# Substitutions in a nanobody designed against a DUF1858 domain-containing protein

The target is a DUF1858 domain-containing protein from Candidatus Schekmanbacteria.

Target sequence: MPGQINKDMLIGDIIKLYPKAKEIIEKYFWEGCFTCPGINIESLSFGANIHGIDVNKIVNEINSKVKS

Starting nanobody, numbered sequentially along the chain: EVQLVESGGGLVQTGDSLRLSCAASGSGLRIYIAAWFRQAPGKQRELVARVDINDNTRYADFAKVRFTISRDTAKQTVYLQMSSLRPEDTAVYYCAVRTSYGPYWGQGTQVTVSS

Modelled complex:
């Protein structure tokens, strides 16, 4: 569905579709996480897992913000 | 090309210690985060411990006392020292890294703790 993101999308692709998702992801990971060049080619689920975060929380927040 | 090779797993008894190793190949590699995960049969994979480029560490609650993550940057190797092992620690242990070239997972190493 256009306008929806999921855990298996690359973080870089999510940001291209919804630039506002960048600040949401930084909130869950840490400020400045986008200074790592590789973050754009990792999936949201990988990033959430390595930070010990429930990826569903991030997905739900992003999808809520892009729909509202 | 980046490859991660885990080693150090095996069959041990309750109370034993094991040290897992995860060696990353590739020149010019920068590891921003290294982590150990584990997955027991029928369960979801869970974070055990992680260490970042500044040596800040974080552990799952079950690991805080008994496990220690460390790294040797000269060897591009990450370790998980496990002590006081219990049958509940039985799982395949995976290393994962966030690098400048993206994410990589190891193939996994089996740890089996008998009573």

Every structure and binding effect described here is predicted by computation rather than measured.

## Variant 1

The CDR3 substitutions Ala96Ile, Arg98Trp and Pro103Lys together rank far worse than the starting design, which remains the incumbent. Binder Arg98 originally forms a salt bridge with target Glu42 and a hydrogen bond to His51, while binder Ala96 and Pro103 rest against target Phe46. The variant cannot be placed reliably; lost charge pairing and crowding are both plausible causes.

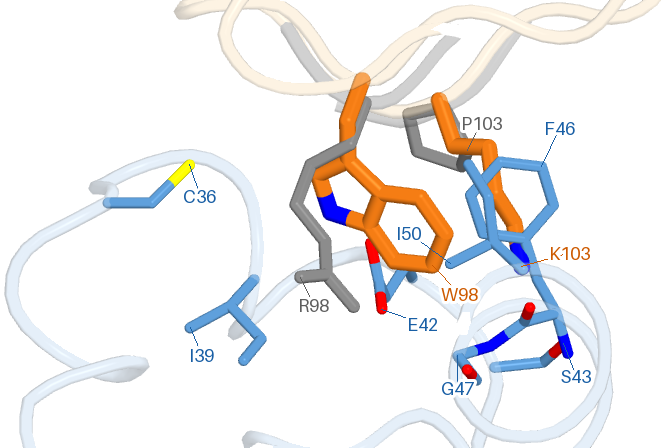
Arg98Trp and Pro103Lys overlaid on the earlier pose (old side chains gray, new orange), with target Glu42, Phe46 and Ile50 in blue. Here and below, any dashes link polar atoms that lie close in one sampled model; the text goes by what most predictions agree on, which may be fewer bonds.

## Variant 2

Combining Tyr32Arg and Ala35Asn in CDR1 with Arg98Ser is predicted to be strongly deleterious. In the incumbent, Tyr32 lies against target Cys36 and Pro37, and Ala35 against target Ile50. No dependable pose emerges, perhaps because polar replacements suit these nonpolar surfaces poorly and serine cannot supply the salt bridge.

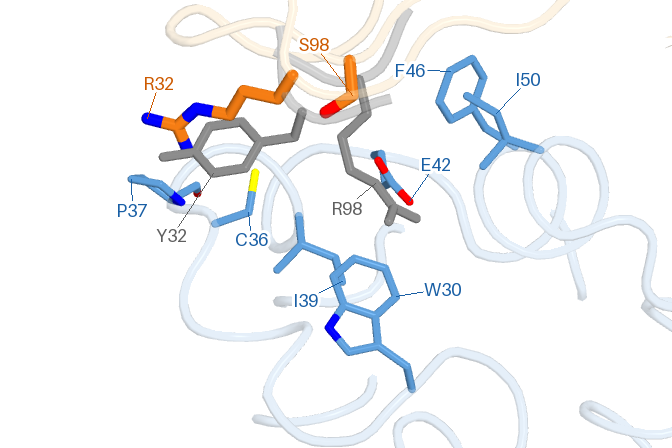
Arg98Ser and Tyr32Arg overlaid on the earlier pose, with target Cys36, Pro37 and Glu42.

## Variant 3

Arg50Ser in CDR2, with Ser100Asn and Tyr101Ile in CDR3, comes out ahead in the prediction, and all three are carried forward. Binder Arg50 gives up its packing and backbone hydrogen bond to target His51, but binder Arg58 takes over both. Asn100 gains a main-chain hydrogen bond with target Gly38, and binder Arg98 adds packing against target Glu42. Position 101 only grazes target Ile41, before and after.

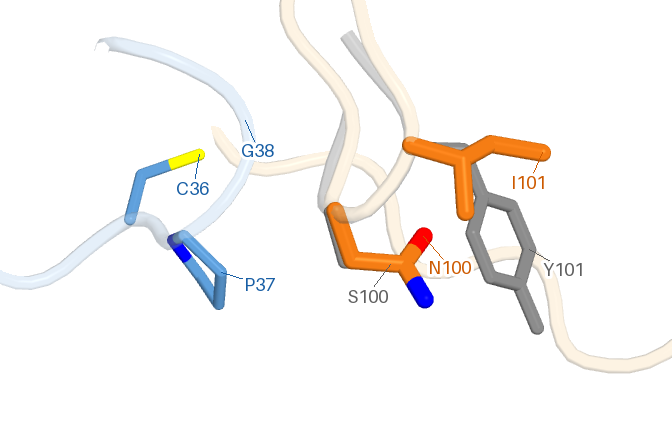
Ser100Asn and Tyr101Ile, with target Cys36, Pro37 and Gly38.

## Variant 4

Thr57Tyr, Arg58Met, Ala96Tyr and Val97Trp fall far behind the new incumbent. Methionine cannot reproduce the hydrogen bond from binder Arg58 to the backbone of target His51, and aromatic rings at 96 and 97 may overfill the space beside target Phe46. Without a credible pose, both explanations remain inferences.

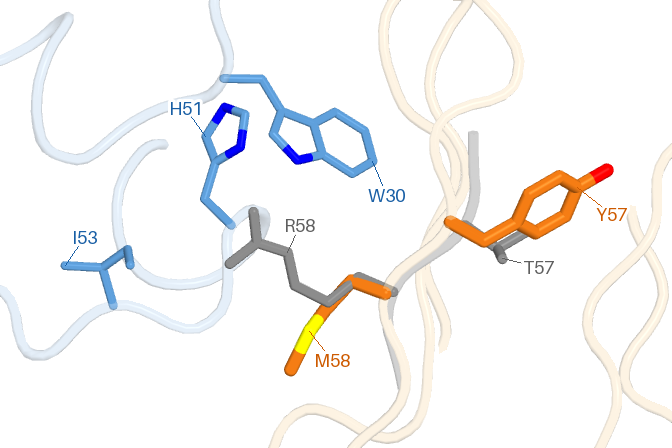
Arg58Met and Thr57Tyr overlaid on the earlier pose, with target Trp30, His51 and Ile53.

## Variant 5

Together, Ile33Lys, Arg58Phe and Arg98Tyr are expected to hurt greatly. Lysine brings a charge to where binder Ile33, in CDR1, meets the hydrophobic target Ile50, and both arginines that hydrogen-bond to target His51 disappear. The binding arrangement becomes uncertain.

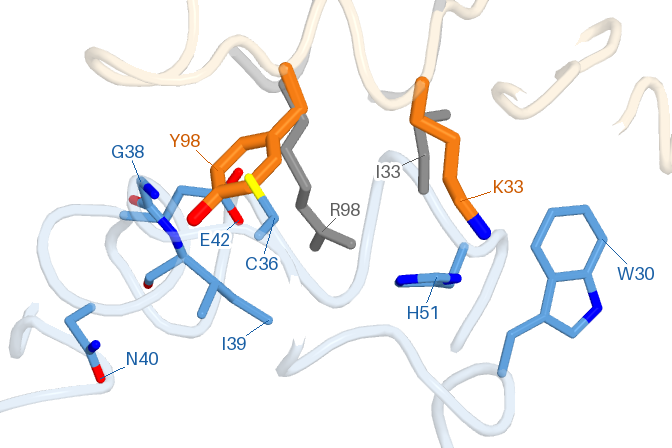
Arg98Tyr and Ile33Lys overlaid on the earlier pose, with target Trp30, Glu42 and His51.

## Variant 6

The variant carrying Tyr32Asp, Asn56Lys, Arg58Val and Arg98His ranks much worse. Binder Asn56 has no stable contact to lose, but the other substitutions remove the ring beside target Cys36 and, again, both arginines at target His51. No reliable complex is available to apportion the loss.

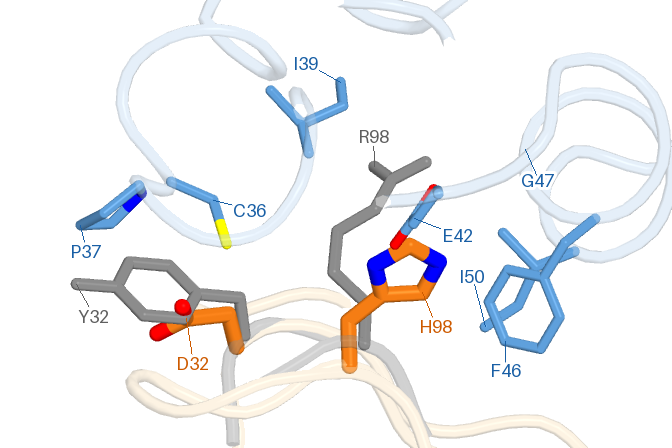
Arg98His and Tyr32Asp overlaid on the earlier pose, with target Cys36, Pro37 and Glu42.

## Variant 7

The reversion Ser50Arg is predicted to be neutral and is not retained. Binder Arg50 recovers its packing and backbone hydrogen bond to target His51, while binder Arg58 loses them. The two arginines appear to be alternatives for one site, which suggests that the gain in variant 3 owes more to its CDR3 substitutions.

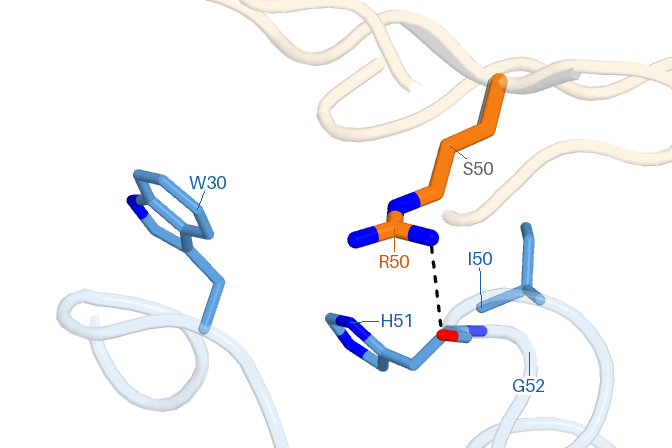
Ser50Arg, with target Trp30, Ile50, His51 and Gly52.

## Variant 8

Asp52Ala, Arg98Tyr and Asn100Ser come out far behind. In the incumbent, these positions respectively touch target Trp30, pair with Glu42 and hydrogen-bond to Gly38. The variant has no trustworthy pose. Tyrosine cannot replace the charge of arginine, although the other substitutions may also contribute.

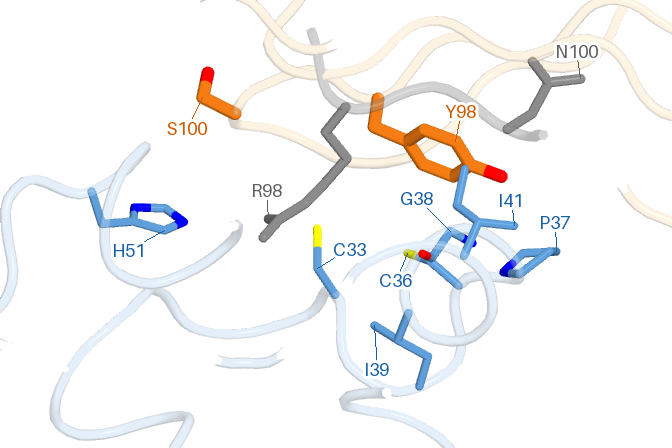
Arg98Tyr and Asn100Ser, with target Cys36, Gly38 and His51.

## Variant 9

The set Thr57Arg, Arg58Glu, Gly102His and Tyr104Phe is predicted to be highly deleterious. Of the residues replaced, only Arg58 engages the target firmly, and glutamate cannot donate its hydrogen bond to the backbone of target His51. This may be why the model settles on no clear pose, though losing a flexible CDR3 glycine could also matter.

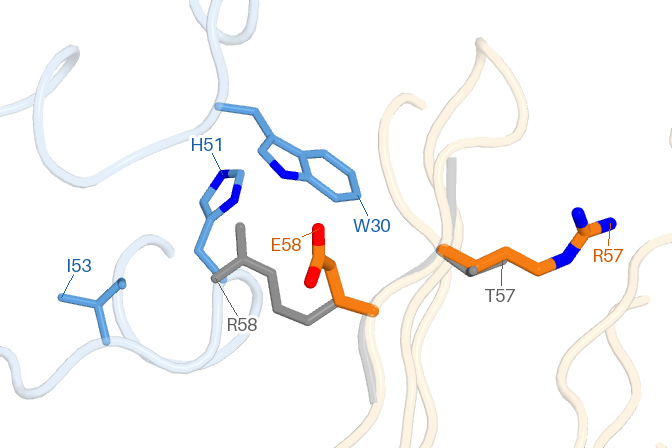
Arg58Glu and Thr57Arg overlaid on the earlier pose, with target Trp30, His51 and Ile53.

## Variant 10

Asn56Arg alone ranks far better and joins the incumbent. Asparagine at this CDR2 position makes no persistent contact, whereas arginine lies against target Trp30 and hydrogen-bonds to the backbone of Glu31. Its length probably supplies the reach, and its flat, cationic guanidinium group suits both an aromatic ring and a backbone carbonyl.

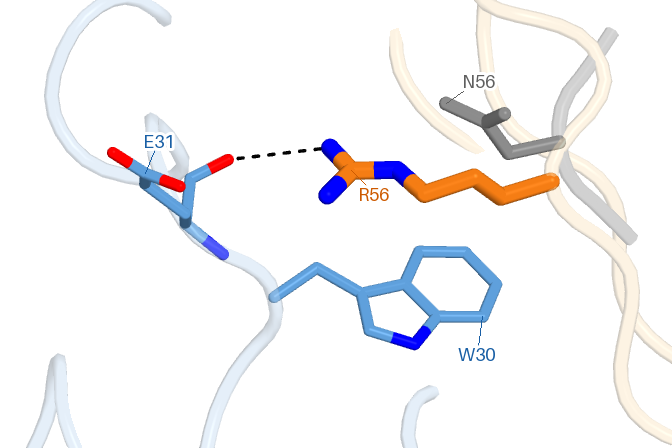
Asn56Arg, with target Trp30 and Glu31.

## Variant 11

Ala35Ser, Ile53Ser, Thr57Val and Thr99Ser are jointly expected to help, and all four are kept. Like their predecessors, Ser35 contacts target Ile50, Ser53 has no regular partner, Val57 brushes target Trp30, and Ser99 skims target Cys36 and Gly38. Binder Arg58 loses its packing against target His51 but keeps the hydrogen bond. These contacts do not explain the gain.

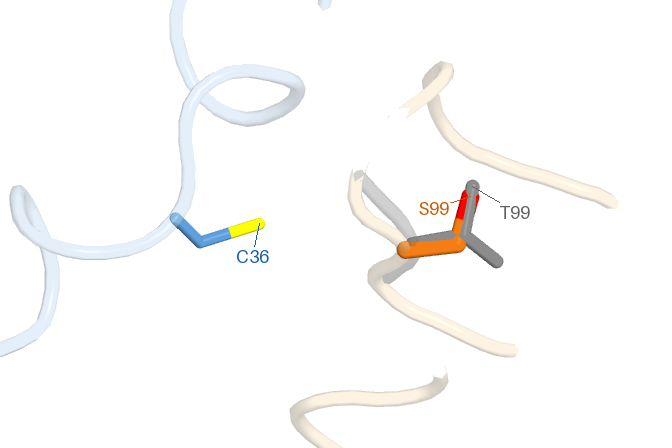
Thr99Ser, with target Cys36.

## Variant 12

On its own, Asn100Ile ranks far worse. Binder Asn100 sits against target Pro37 and hydrogen-bonds to Gly38, whereas the isoleucine variant cannot be positioned with confidence. Because that bond joins two backbones, the effect may be indirect: a β-branched side chain could disfavor the required loop shape or fit poorly beside the proline.

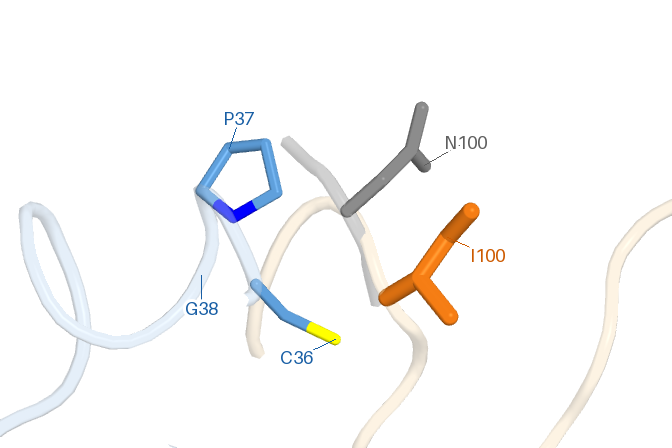
Asn100Ile, with target Cys36, Pro37 and Gly38.

## Variant 13

Asp52Glu is expected to hurt substantially, despite preserving the charge. Binder Asp52 rests against target Trp30, but glutamate makes only a glancing contact with target His51. Binder Ile33 and Arg56 also lose that tryptophan, and Arg56 loses its hydrogen bond to target Glu31. The extra methylene apparently disrupts this cluster, and new packing by binder Arg58 and Arg98 does not compensate.

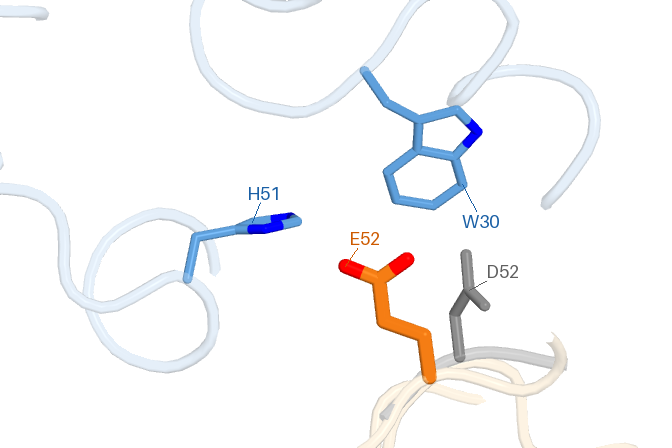
Asp52Glu, with target Trp30 and His51.

## Variant 14

With Tyr32Asp, Ile33Val and Arg58Ile, the design comes out far behind in the prediction. The substitutions remove the ring covering target Cys36 and Pro37, shorten a side chain touching target Trp30 and Ile50, and eliminate a hydrogen-bond donor to target His51. Any of these could account for the poorly defined pose.

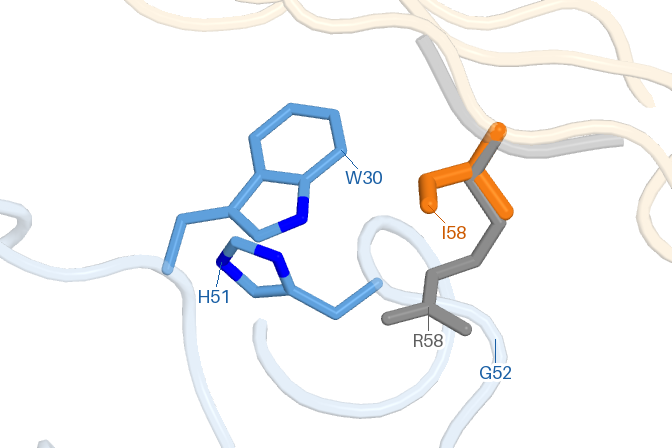
Arg58Ile overlaid on the earlier pose, with target Trp30, His51 and Gly52.

## Variant 15

Val57Ile, Arg98Ser and Pro103Ile rank much worse than the incumbent. Beyond its polar bonds, binder Arg98 runs along target Cys36, Ile39 and Ile50, a surface serine is probably too short to cover. Binder Pro103 fits against target Ile41, Glu42 and Phe46, whereas position 57 is peripheral. The new contacts cannot be assigned reliably.

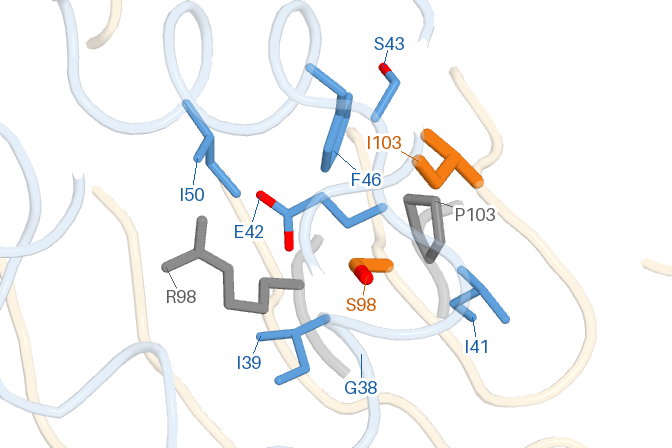
Arg98Ser and Pro103Ile, with target Ile41, Glu42, Phe46 and Ile50.

## Variant 16

The combination of Tyr32Glu, Asp52Leu and Arg98Tyr is predicted to be severely deleterious. It alters the binder's partners for target Pro37, Trp30 and Glu42 at once and yields no convincing complex. Position 52 is already sensitive on its own, so the loss cannot be attributed solely to the salt bridge.

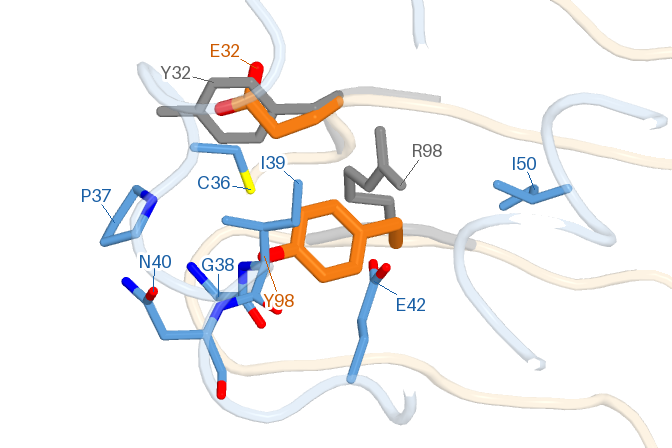
Arg98Tyr and Tyr32Glu overlaid on the earlier pose, with target Cys36, Pro37 and Glu42.

## Variant 17

Arg98Tyr, Ser99Thr and Asn100Arg together fall far behind. This CDR3 stretch normally follows target Cys36 through Ile39 and pairs with Glu42. The variant's placement is unresolved, suggesting that an arginine two positions along cannot stand in for binder Arg98.

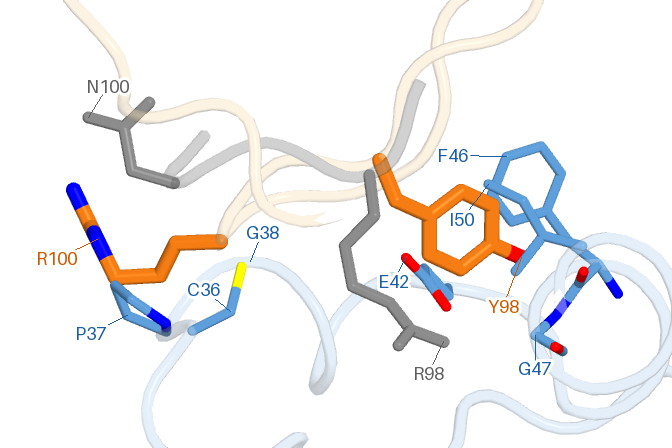
Arg98Tyr and Asn100Arg overlaid on the earlier pose, with target Pro37, Gly38 and Glu42.

## Variant 18

Val97Ile ranks about level with the incumbent, which keeps valine. This CDR3 side chain grazes target Phe46, and isoleucine adds only a faint contact with target Ile50. One more methyl group seems tolerated but offers little.

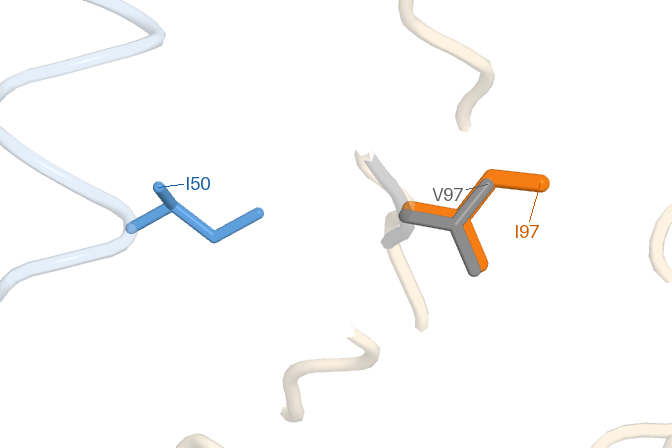
Val97Ile, with target Ile50.

## Variant 19

Tyr32Leu is expected to hurt greatly. The binder's tyrosine covers target Cys36 and Pro37, whereas leucine merely brushes target Glu31 and Cys33. Other contacts shift too: binder Ile33 leaves target Trp30, binder Arg98 leaves target Cys36, and binder Arg56 loses its hydrogen bond to target Glu31, which now lies near the like-charged binder Asp52. Although binder Ser35 gains a hydrogen bond to the backbone of target Ile50, hydrophobicity alone appears unable to replace the ring.

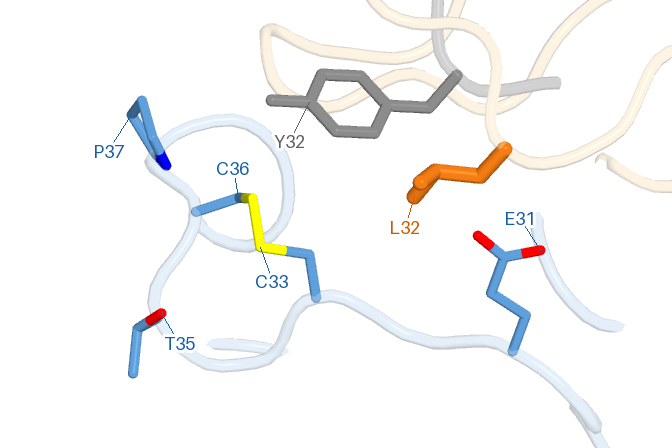
Tyr32Leu, with target Glu31, Cys33, Cys36 and Pro37.

## Final design and predicted preferences

The best design is variant 11, which ranks far better than the start and has a confidently predicted interface. It carries Ala35Ser, Arg50Ser, Ile53Ser, Asn56Arg, Thr57Val, Thr99Ser, Ser100Asn and Tyr101Ile.

Final sequence: EVQLVESGGGLVQTGDSLRLSCAASGSGLRIYIASWFRQAPGKQRELVASVDSNDRVRYADFAKVRFTISRDTAKQTVYLQMSSLRPEDTAVYYCAVRSNIGPYWGQGTQVTVSS

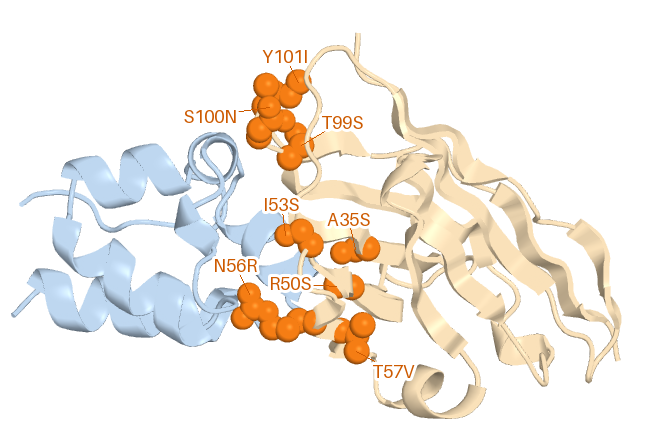
The final complex, with the target pale blue, the binder pale orange and side chains that differ from the start as orange spheres.

The clearest preferences come from single substitutions. The predictions favor a long, cationic Arg56 reaching target Trp30 and Glu31, a short Asp52 beside the same tryptophan, an aromatic Tyr32 over target Cys36 and Pro37, and asparagine over isoleucine at binder position 100. An arginine at either binder position 50 or 58 can serve the backbone of target His51.

They also favor keeping Arg98 at target Glu42 and His51: every variant lacking it ranks far worse, although none changes it alone. The design also retains packing against target Phe46 and Ile50, through Ile33, Pro103, small residues at 35 and 96, and framework Phe37 and Trp105. The predictions argue against lengthening Asp52 or giving up the Tyr32 ring and, more tentatively, against adding bulk or charge at this hydrophobic patch.